Client: Which surface of the target does the binder cover?

Consultant: A largely helical face of tubulin-specific chaperone A from Coccoidea, rich in lysine and arginine, with some nonpolar surface among the charges. Every structure here is a model, so each effect on binding is a prediction rather than a measurement.

Client: The target sequence is: MEGEAKNLKIKTGTLKRLTKEKVMYEQEVVTLQEKLKMYKDEGRDEYFIKKQTEVLKEASMMVPDTLRRLQKAYQDLKMNVEGATNVPQDSEIYGNASAALTNAEPHLVE

The starting design, a 93-residue minibinder, is: SRELSEEEIEEMLEDLYERVLKRLGVGRGLFLHVIDEVAIVILFGIEDPEELFEAVMAVIEELRRRHGENPHAKITREEVERLAREELERRSQ

A model of the two together, with the target as the first chain:
């Protein structure tokens, strides 16, 4: 009982953090894309544009990496919620885990 | 014994993630994907935030020693879990 409840609490927190991070990284990519376009329109020098392109490329790689981690955390929590026979379904722990799954679902794809 | 609330666990995980990234500094990409797996295992045995941070860093430094700075190093979930459990055992002695 205690082990299942603690496991759900930890994995719920992990999923909530990863959901938040994916949203943050997606927004950062959009912001960097807009800035890079602005810099090119301003006629910034070629080395500055090259550096900012590298920054955008690095940030862009964070989105698919975070997506993979989010998908894994989602499946892991879902499996543990389905297998947690000693955690009452009307408990706050169960409800919070279920809410975290629901909140993460729109973010499981690009 | 006292059980951590969900809010306390969430705050501990967010603090842990931020502190680990700060300690790792530039070139931290290799370890972003393992922090979550390590933290889950360690939290089963260590709930003190300072001890949690130290234990997680010990596992990450061991992974860095074994695999170097290669961002595509072949770090498996099994290796991460084994190292995390060994760290828990070491700290319980």
């Amino acid at each position: 009982m205690e082990g299942e409840a603690k496991n759900l609490k930890i994995k719920t927190g992990t999923l909530k953090r990863l959901t938040k991070e994916k949203v943050m990284y997606e927004q950062e990519v959009v912001t960097l894309q807009e800035k890079l376009k602005m810099y090119k329109d301003e006629g910034r020098d070629e080395y500055f544009i090259k550096k900012q392109t590298e920054v955008l490329k690095e940030a862009s790689m964070m989105v698919p990496d975070t997506l993979r981690r989010l998908q894994k955390a989602y499946q892991d929590l879902k499996m543990n919620v389905e297998g947690a026979t000693n955690v009452p379904q009307d408990s706050e722990i169960y409800g919070n885990a279920s809410a975290a799954l629901t909140n993460a679902e729109p973010h499981l794809v690009e | 014994s006292r059980e951590l609330s969900e809010e306390e666990i969430e705050e501990m995980l967010e603090d842990l993630y931020e502190r680990v990234l700060k300690r790792l500094g530039v070139g931290r990409g290799l370890f972003l994907h393992v922090i979550d797996e390590v933290a889950i295992v360690i939290l089963f045995g260590i709930e003190d935030p300072e001890e949690l941070f130290e234990a997680v860093m010990a596992v990450i430094e061991e992974l860095r020693r074994r695999h170097g700075e290669n961002p595509h190093a072949k770090i498996t979930r099994e290796e991460v879990e084994r190292l995390a459990r060994e760290e828990l055992e070491r700290r319980s002695q």

The first candidate changes I to F at position 40. How does it fare?

Consultant: It ranks lower than the start, which remains the incumbent. The binder's I40, in helix 2, rests against target I10 and K11. With phenylalanine the complex cannot be modelled reliably, so the cause is unclear.

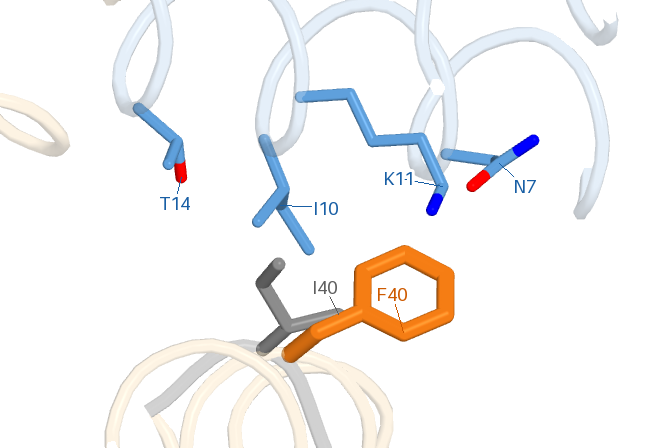
I to F at position 40 near target N7, I10, K11 and T14, with the old side chain gray, the new one orange and target residues blue. These views use one predicted model apiece and draw its polar contacts as dashes; some don't hold up in repeat predictions, and the text doesn't count them.

Client: What about E to W at position 14?

Consultant: That is predicted to be damaging. In helix 1, E14 lies against target R17 and forms a salt bridge with K20. The variant has no dependable placement, though giving up an acid beside these basic residues is a plausible cost.

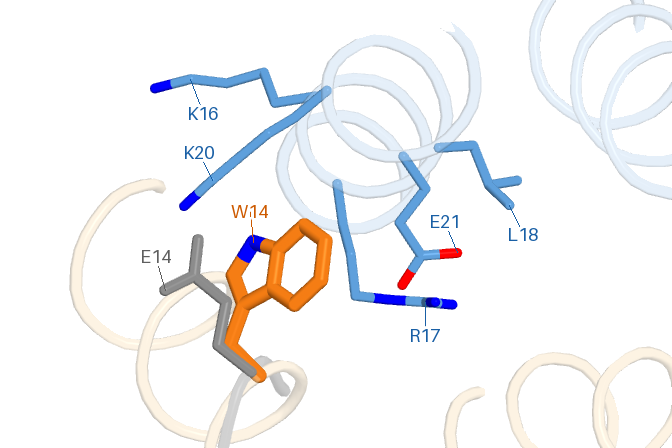
E to W at position 14, overlaid on the earlier pose, near target K16, R17, K20 and E21.

Client: And I to R at position 9 with F to Q at position 44?

Consultant: The pair ranks lower. Binder I9 contacts target K9 and I10, while F44 covers N7 and I10 and makes a backbone hydrogen bond with K6. The new binding arrangement is uncertain, and neither mutation can be blamed alone.

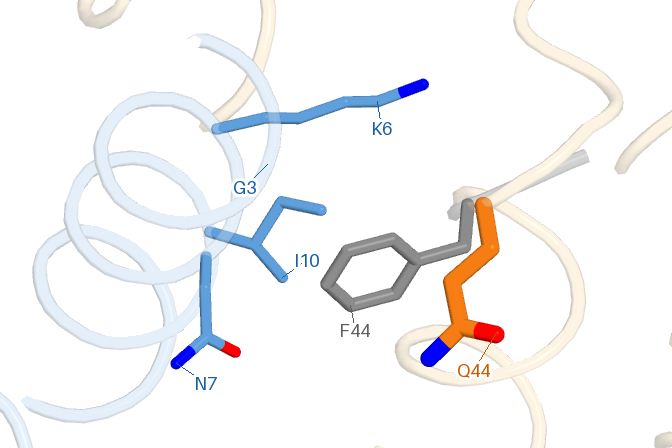
F to Q at position 44, overlaid on the earlier pose, near target G3, K6, N7 and I10.

Client: What does H to D at position 33 do?

Consultant: It ranks higher and becomes the incumbent. The histidine, in helix 2, only grazes target R69, whereas aspartate forms a salt bridge with R68. A negative charge probably suits this arginine-rich patch. Binder F44 also gains contact with target G3.

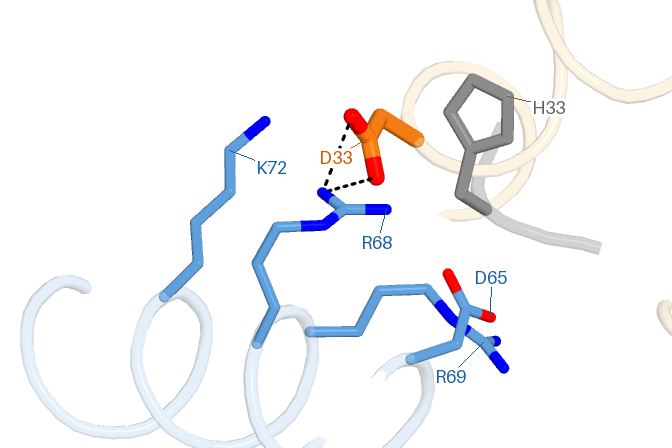
H to D at position 33, with target D65, R68, R69 and K72.

Client: How about I to L at position 40?

Consultant: This mutation is predicted to be advantageous and carries forward. Leucine meets the same target residues, I10 and K11, but contacts shift elsewhere. Binder E6 reaches target I93, binder L13 trades T14 for I10, and F44 loses its backbone bond to K6. Leucine's different branching may let the helices settle more comfortably.

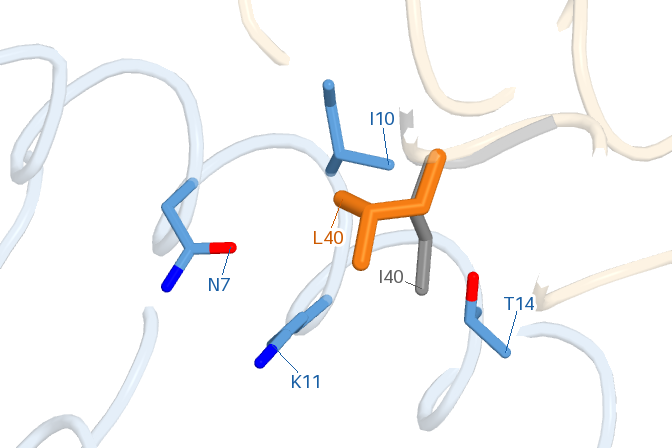
I to L at position 40, with target N7, I10, K11 and T14.

Client: Then F to D at position 44?

Consultant: It ranks far lower. The ring lies across target G3, K6, N7 and I10, while aspartate scarcely reaches K6, and binder L13 loses target G13. The short acid apparently gives up that coverage without earning a salt bridge.

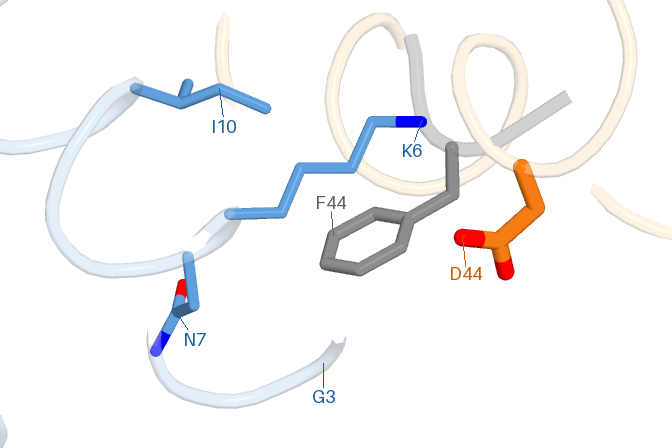
F to D at position 44, with target G3, K6, N7 and I10.

Client: What happens with L to E at position 13?

Consultant: The predicted damage is severe. Glutamate keeps this helix 1 leucine's contacts with target I10 and G13 and adds hydrogen bonding to T14. Although F44 regains its backbone bond to K6, it loses I10, while binder E10 loses its salt bridge to K20 and E14 leaves R17. Burying a charge probably costs more than the hydrogen bonding repays.

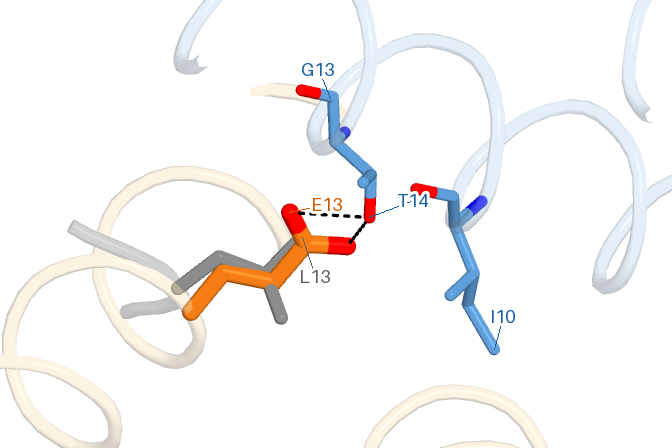
L to E at position 13, with target I10, G13 and T14.

Client: And L to P at position 30 with F to Q at position 44?

Consultant: Together they rank higher, giving a new incumbent. Position 30, early in helix 2, has no persistent target contact either way. Glutamine replaces the ring's broad coverage with a hydrogen bond to target N7, and binder D33 adds a salt bridge to R69. Proline may steady the start of the helix, but the credit cannot be divided.

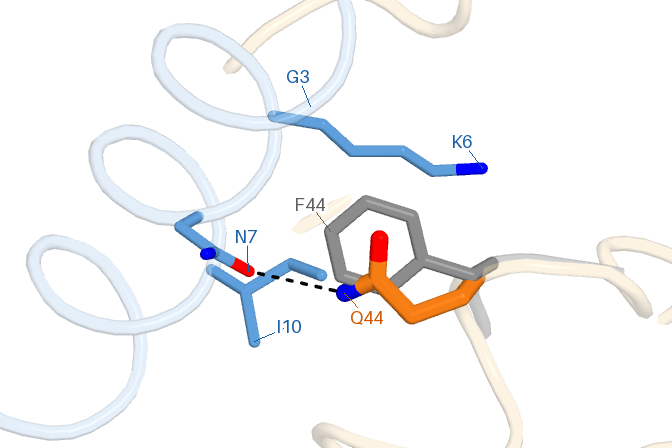
F to Q at position 44, with target G3, K6, N7 and I10.

Client: How do E to D at position 14 and Q to S at position 44 compare?

Consultant: They rank well below the incumbent. D14 only brushes target R17 and K20, losing the salt bridge, and S44 loses the hydrogen bond to N7. Both side chains are shorter, so insufficient reach is a likely explanation, though either could dominate.

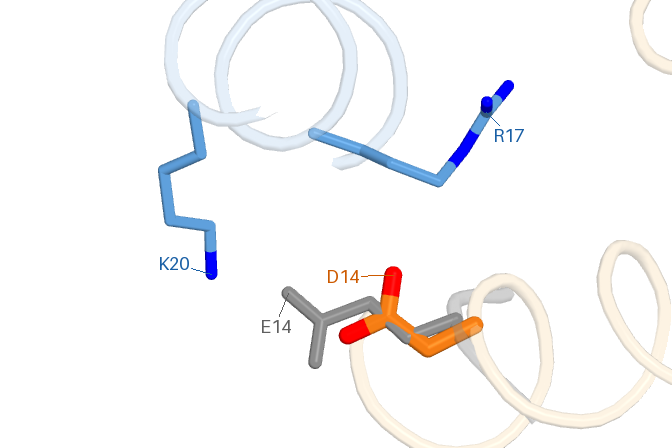
E to D at position 14, with target R17 and K20.

Client: What of I to L at position 9 with Y to N at position 17?

Consultant: That candidate is predicted to be very damaging. L9 retains target K9 and I10, but N17 keeps only R17 of the tyrosine's partners, dropping E21. Binder E6, E10 and L13 also lose contacts along helix 1. I suspect the missing ring, although neither mutation appears alone.

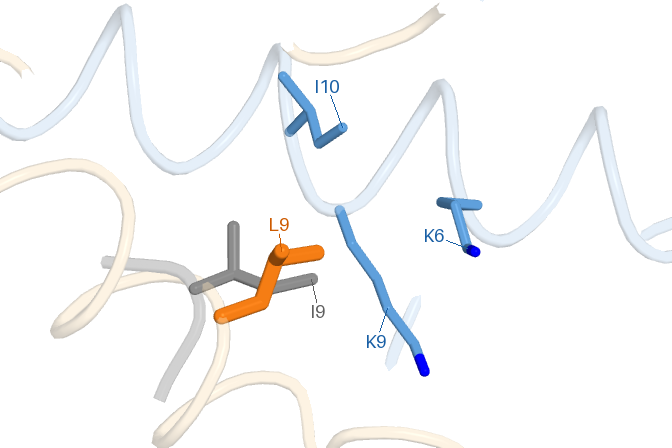
I to L at position 9, with target K6, K9 and I10.

Client: Next is R to N at position 28 with H to K at position 72.

Consultant: This one ranks higher, and both loop mutations carry forward. The binder's R28 lies against target M61 and M62, whereas asparagine makes no lasting contact, and binder V26 now meets M62. Binder position 72 has no regular partner before or after. The loop may sit better, but the contacts do not clearly explain the gain.

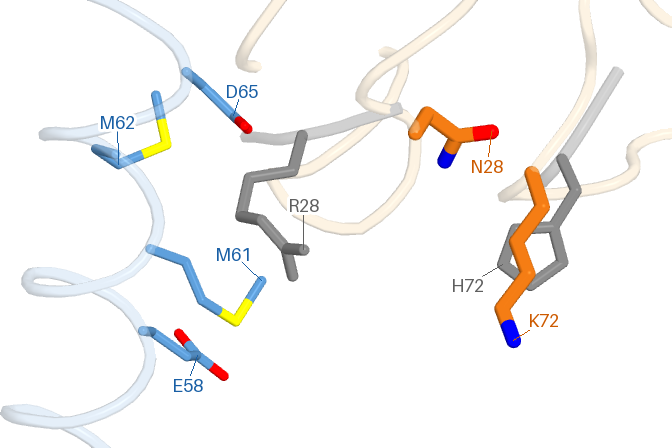
R to N at position 28 and H to K at position 72, with target E58, M61, M62 and D65.

Client: And L to V at position 4 with E to Q at position 6?

Consultant: The combination ranks lower. Loop position 4 keeps its backbone hydrogen bond to target K9. Q6 gives up the glutamate's contact with I93 and hydrogen bond to N96, instead touching T12 and bonding to the backbone of K9. Binder E10 also loses its salt bridge to K20. Those losses may matter, but the valine could contribute too.

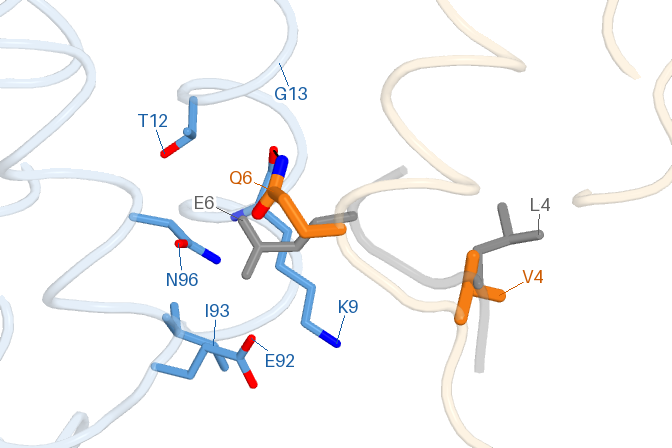
E to Q at position 6 and L to V at position 4, with target K9, T12, I93 and N96.

Client: What about L to Y at position 40?

Consultant: It is predicted to be tolerated, with a similar rank, so leucine stays. Tyrosine keeps contact with target N7, I10 and K11 and adds a hydrogen bond to N7. A ring can evidently fit in this design, so size alone hardly explains the phenylalanine result in the starting one.

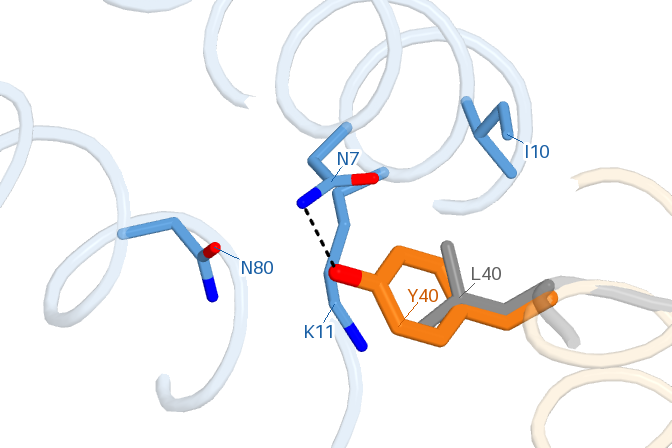
L to Y at position 40, with target N7, I10, K11 and N80.

Client: And L to V at position 43?

Consultant: It ranks much lower. Both residues touch target I10 and make a backbone hydrogen bond with K6, so the contacts leave the drop unexplained. Valine is shorter and less suited to helices, which might weaken this end of helix 2.

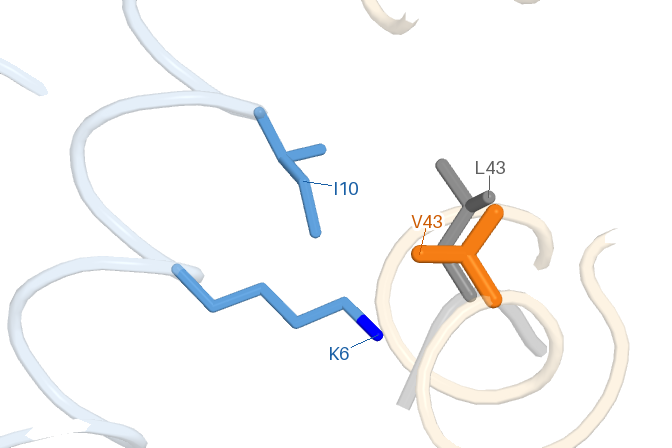
L to V at position 43, with target K6 and I10.

Client: How does D to R at position 33 fare with E to S at position 37?

Consultant: The prediction is that they are damaging. R33 exchanges the aspartate's salt bridges with target R68 and R69 for pairing with D65, and brings a positive charge near R68. S37 loses the glutamate's salt bridge to target K72. Repulsion and lost attraction are both plausible causes.

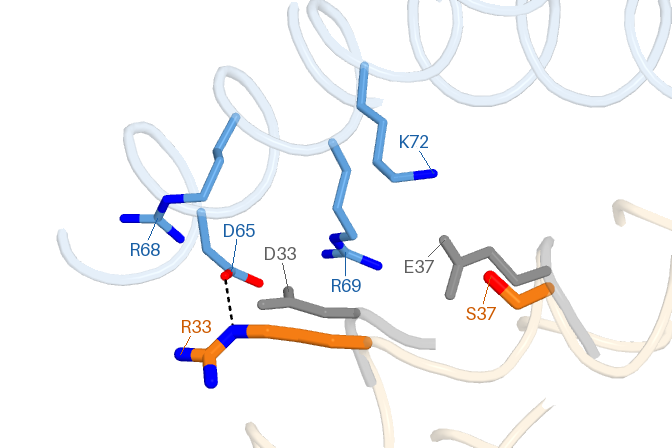
D to R at position 33 and E to S at position 37, with target D65, R68, R69 and K72.

Client: What about D to Q at position 33 with E to F at position 37?

Consultant: That candidate ranks far below the incumbent. It removes the acids facing target R68, R69 and K72, which may be the cause, but its modelled placement is too uncertain to describe new contacts.

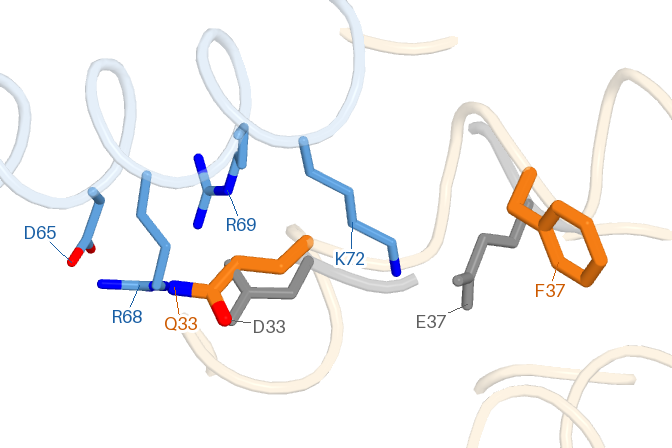
D to Q at position 33 and E to F at position 37, overlaid on the earlier pose, near target R68, R69 and K72.

Client: And P to L at position 30 with D to H at position 33?

Consultant: Restoring these starting residues is predicted to be strongly damaging. Position 30 still lacks a stable partner, while histidine loses the salt bridges to target R68 and R69. This fits the earlier gain from aspartate, though losing proline may also count.

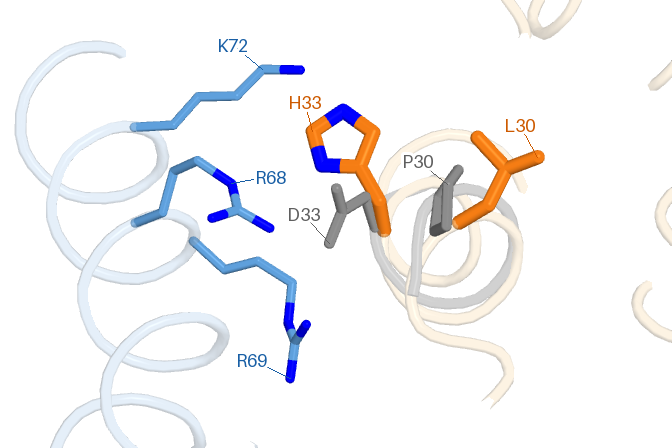
D to H at position 33 and P to L at position 30, with target R68, R69 and K72.

Client: What does D to Y at position 33 do?

Consultant: The rank falls sharply. Tyrosine leans on target R69 but cannot form salt bridges, while binder V26 loses target M62 and L40 loses N7. This lone mutation suggests that bulk cannot substitute for negative charge here.

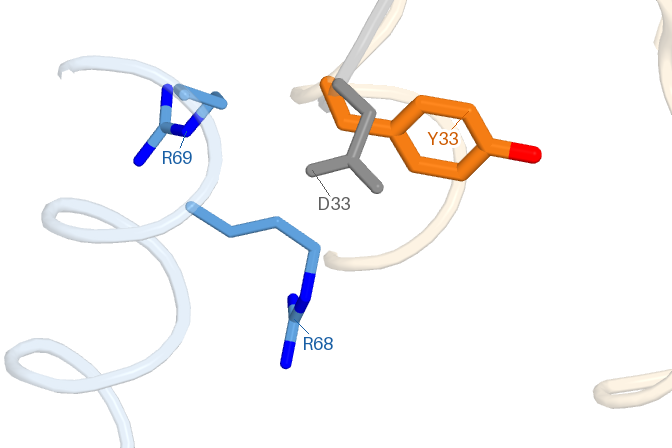
D to Y at position 33, with target R68 and R69.

Client: And E to S at position 37?

Consultant: It ranks about level, so the incumbent stays. Serine hardly reaches target K72, yet losing that salt bridge is predicted to be tolerated. This points to R33 as the likely liability in the earlier pairing with S37.

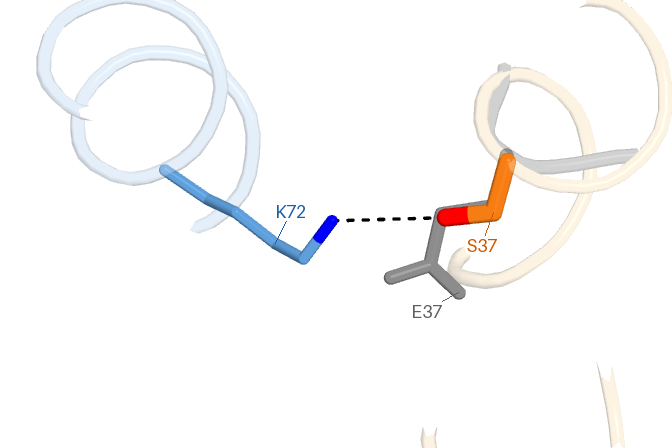
E to S at position 37, with target K72.

Client: Which design comes out best overall?

Consultant: The one carrying N28, P30, D33, L40, Q44 and K72. It ranks far higher than the start, with a confidently predicted interface.

Its sequence is: SRELSEEEIEEMLEDLYERVLKRLGVGNGPFLDVIDEVALVILQGIEDPEELFEAVMAVIEELRRRHGENPKAKITREEVERLAREELERRSQ

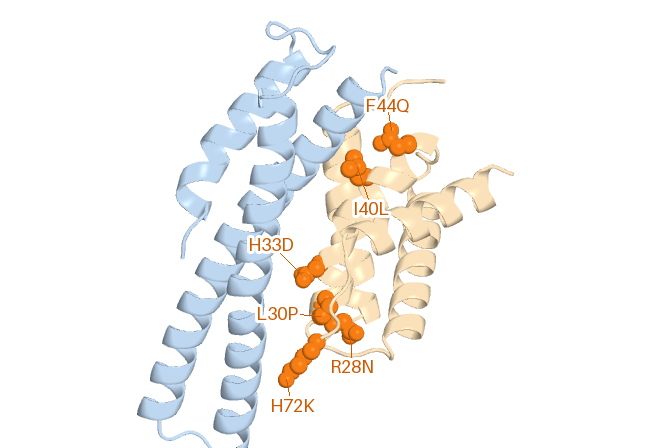
The whole final complex, with the target pale blue, the binder pale orange and side chains that differ from the start as orange spheres.

Client: So what does this target want from a binder?

Consultant: The predictions favor nonpolar side chains around target I10, G13 and T14, with leucine at binder positions 13, 40 and 43, although tyrosine also serves at 40. They favor well-placed acids too, most clearly D33 facing target R68 and R69, and probably E14 reaching K20. The salt bridge from binder E37 appears dispensable. Support for binder E6, I9, Y17 and Q44 is less direct, because it comes from paired mutations.

They argue against an acid at 13, aspartate at 44, valine at 43, tryptophan at 14 and replacing the acid at 33. Even on this basic surface, negative charge is predicted to help where it reaches a positive partner, and to hurt where it disrupts close packing.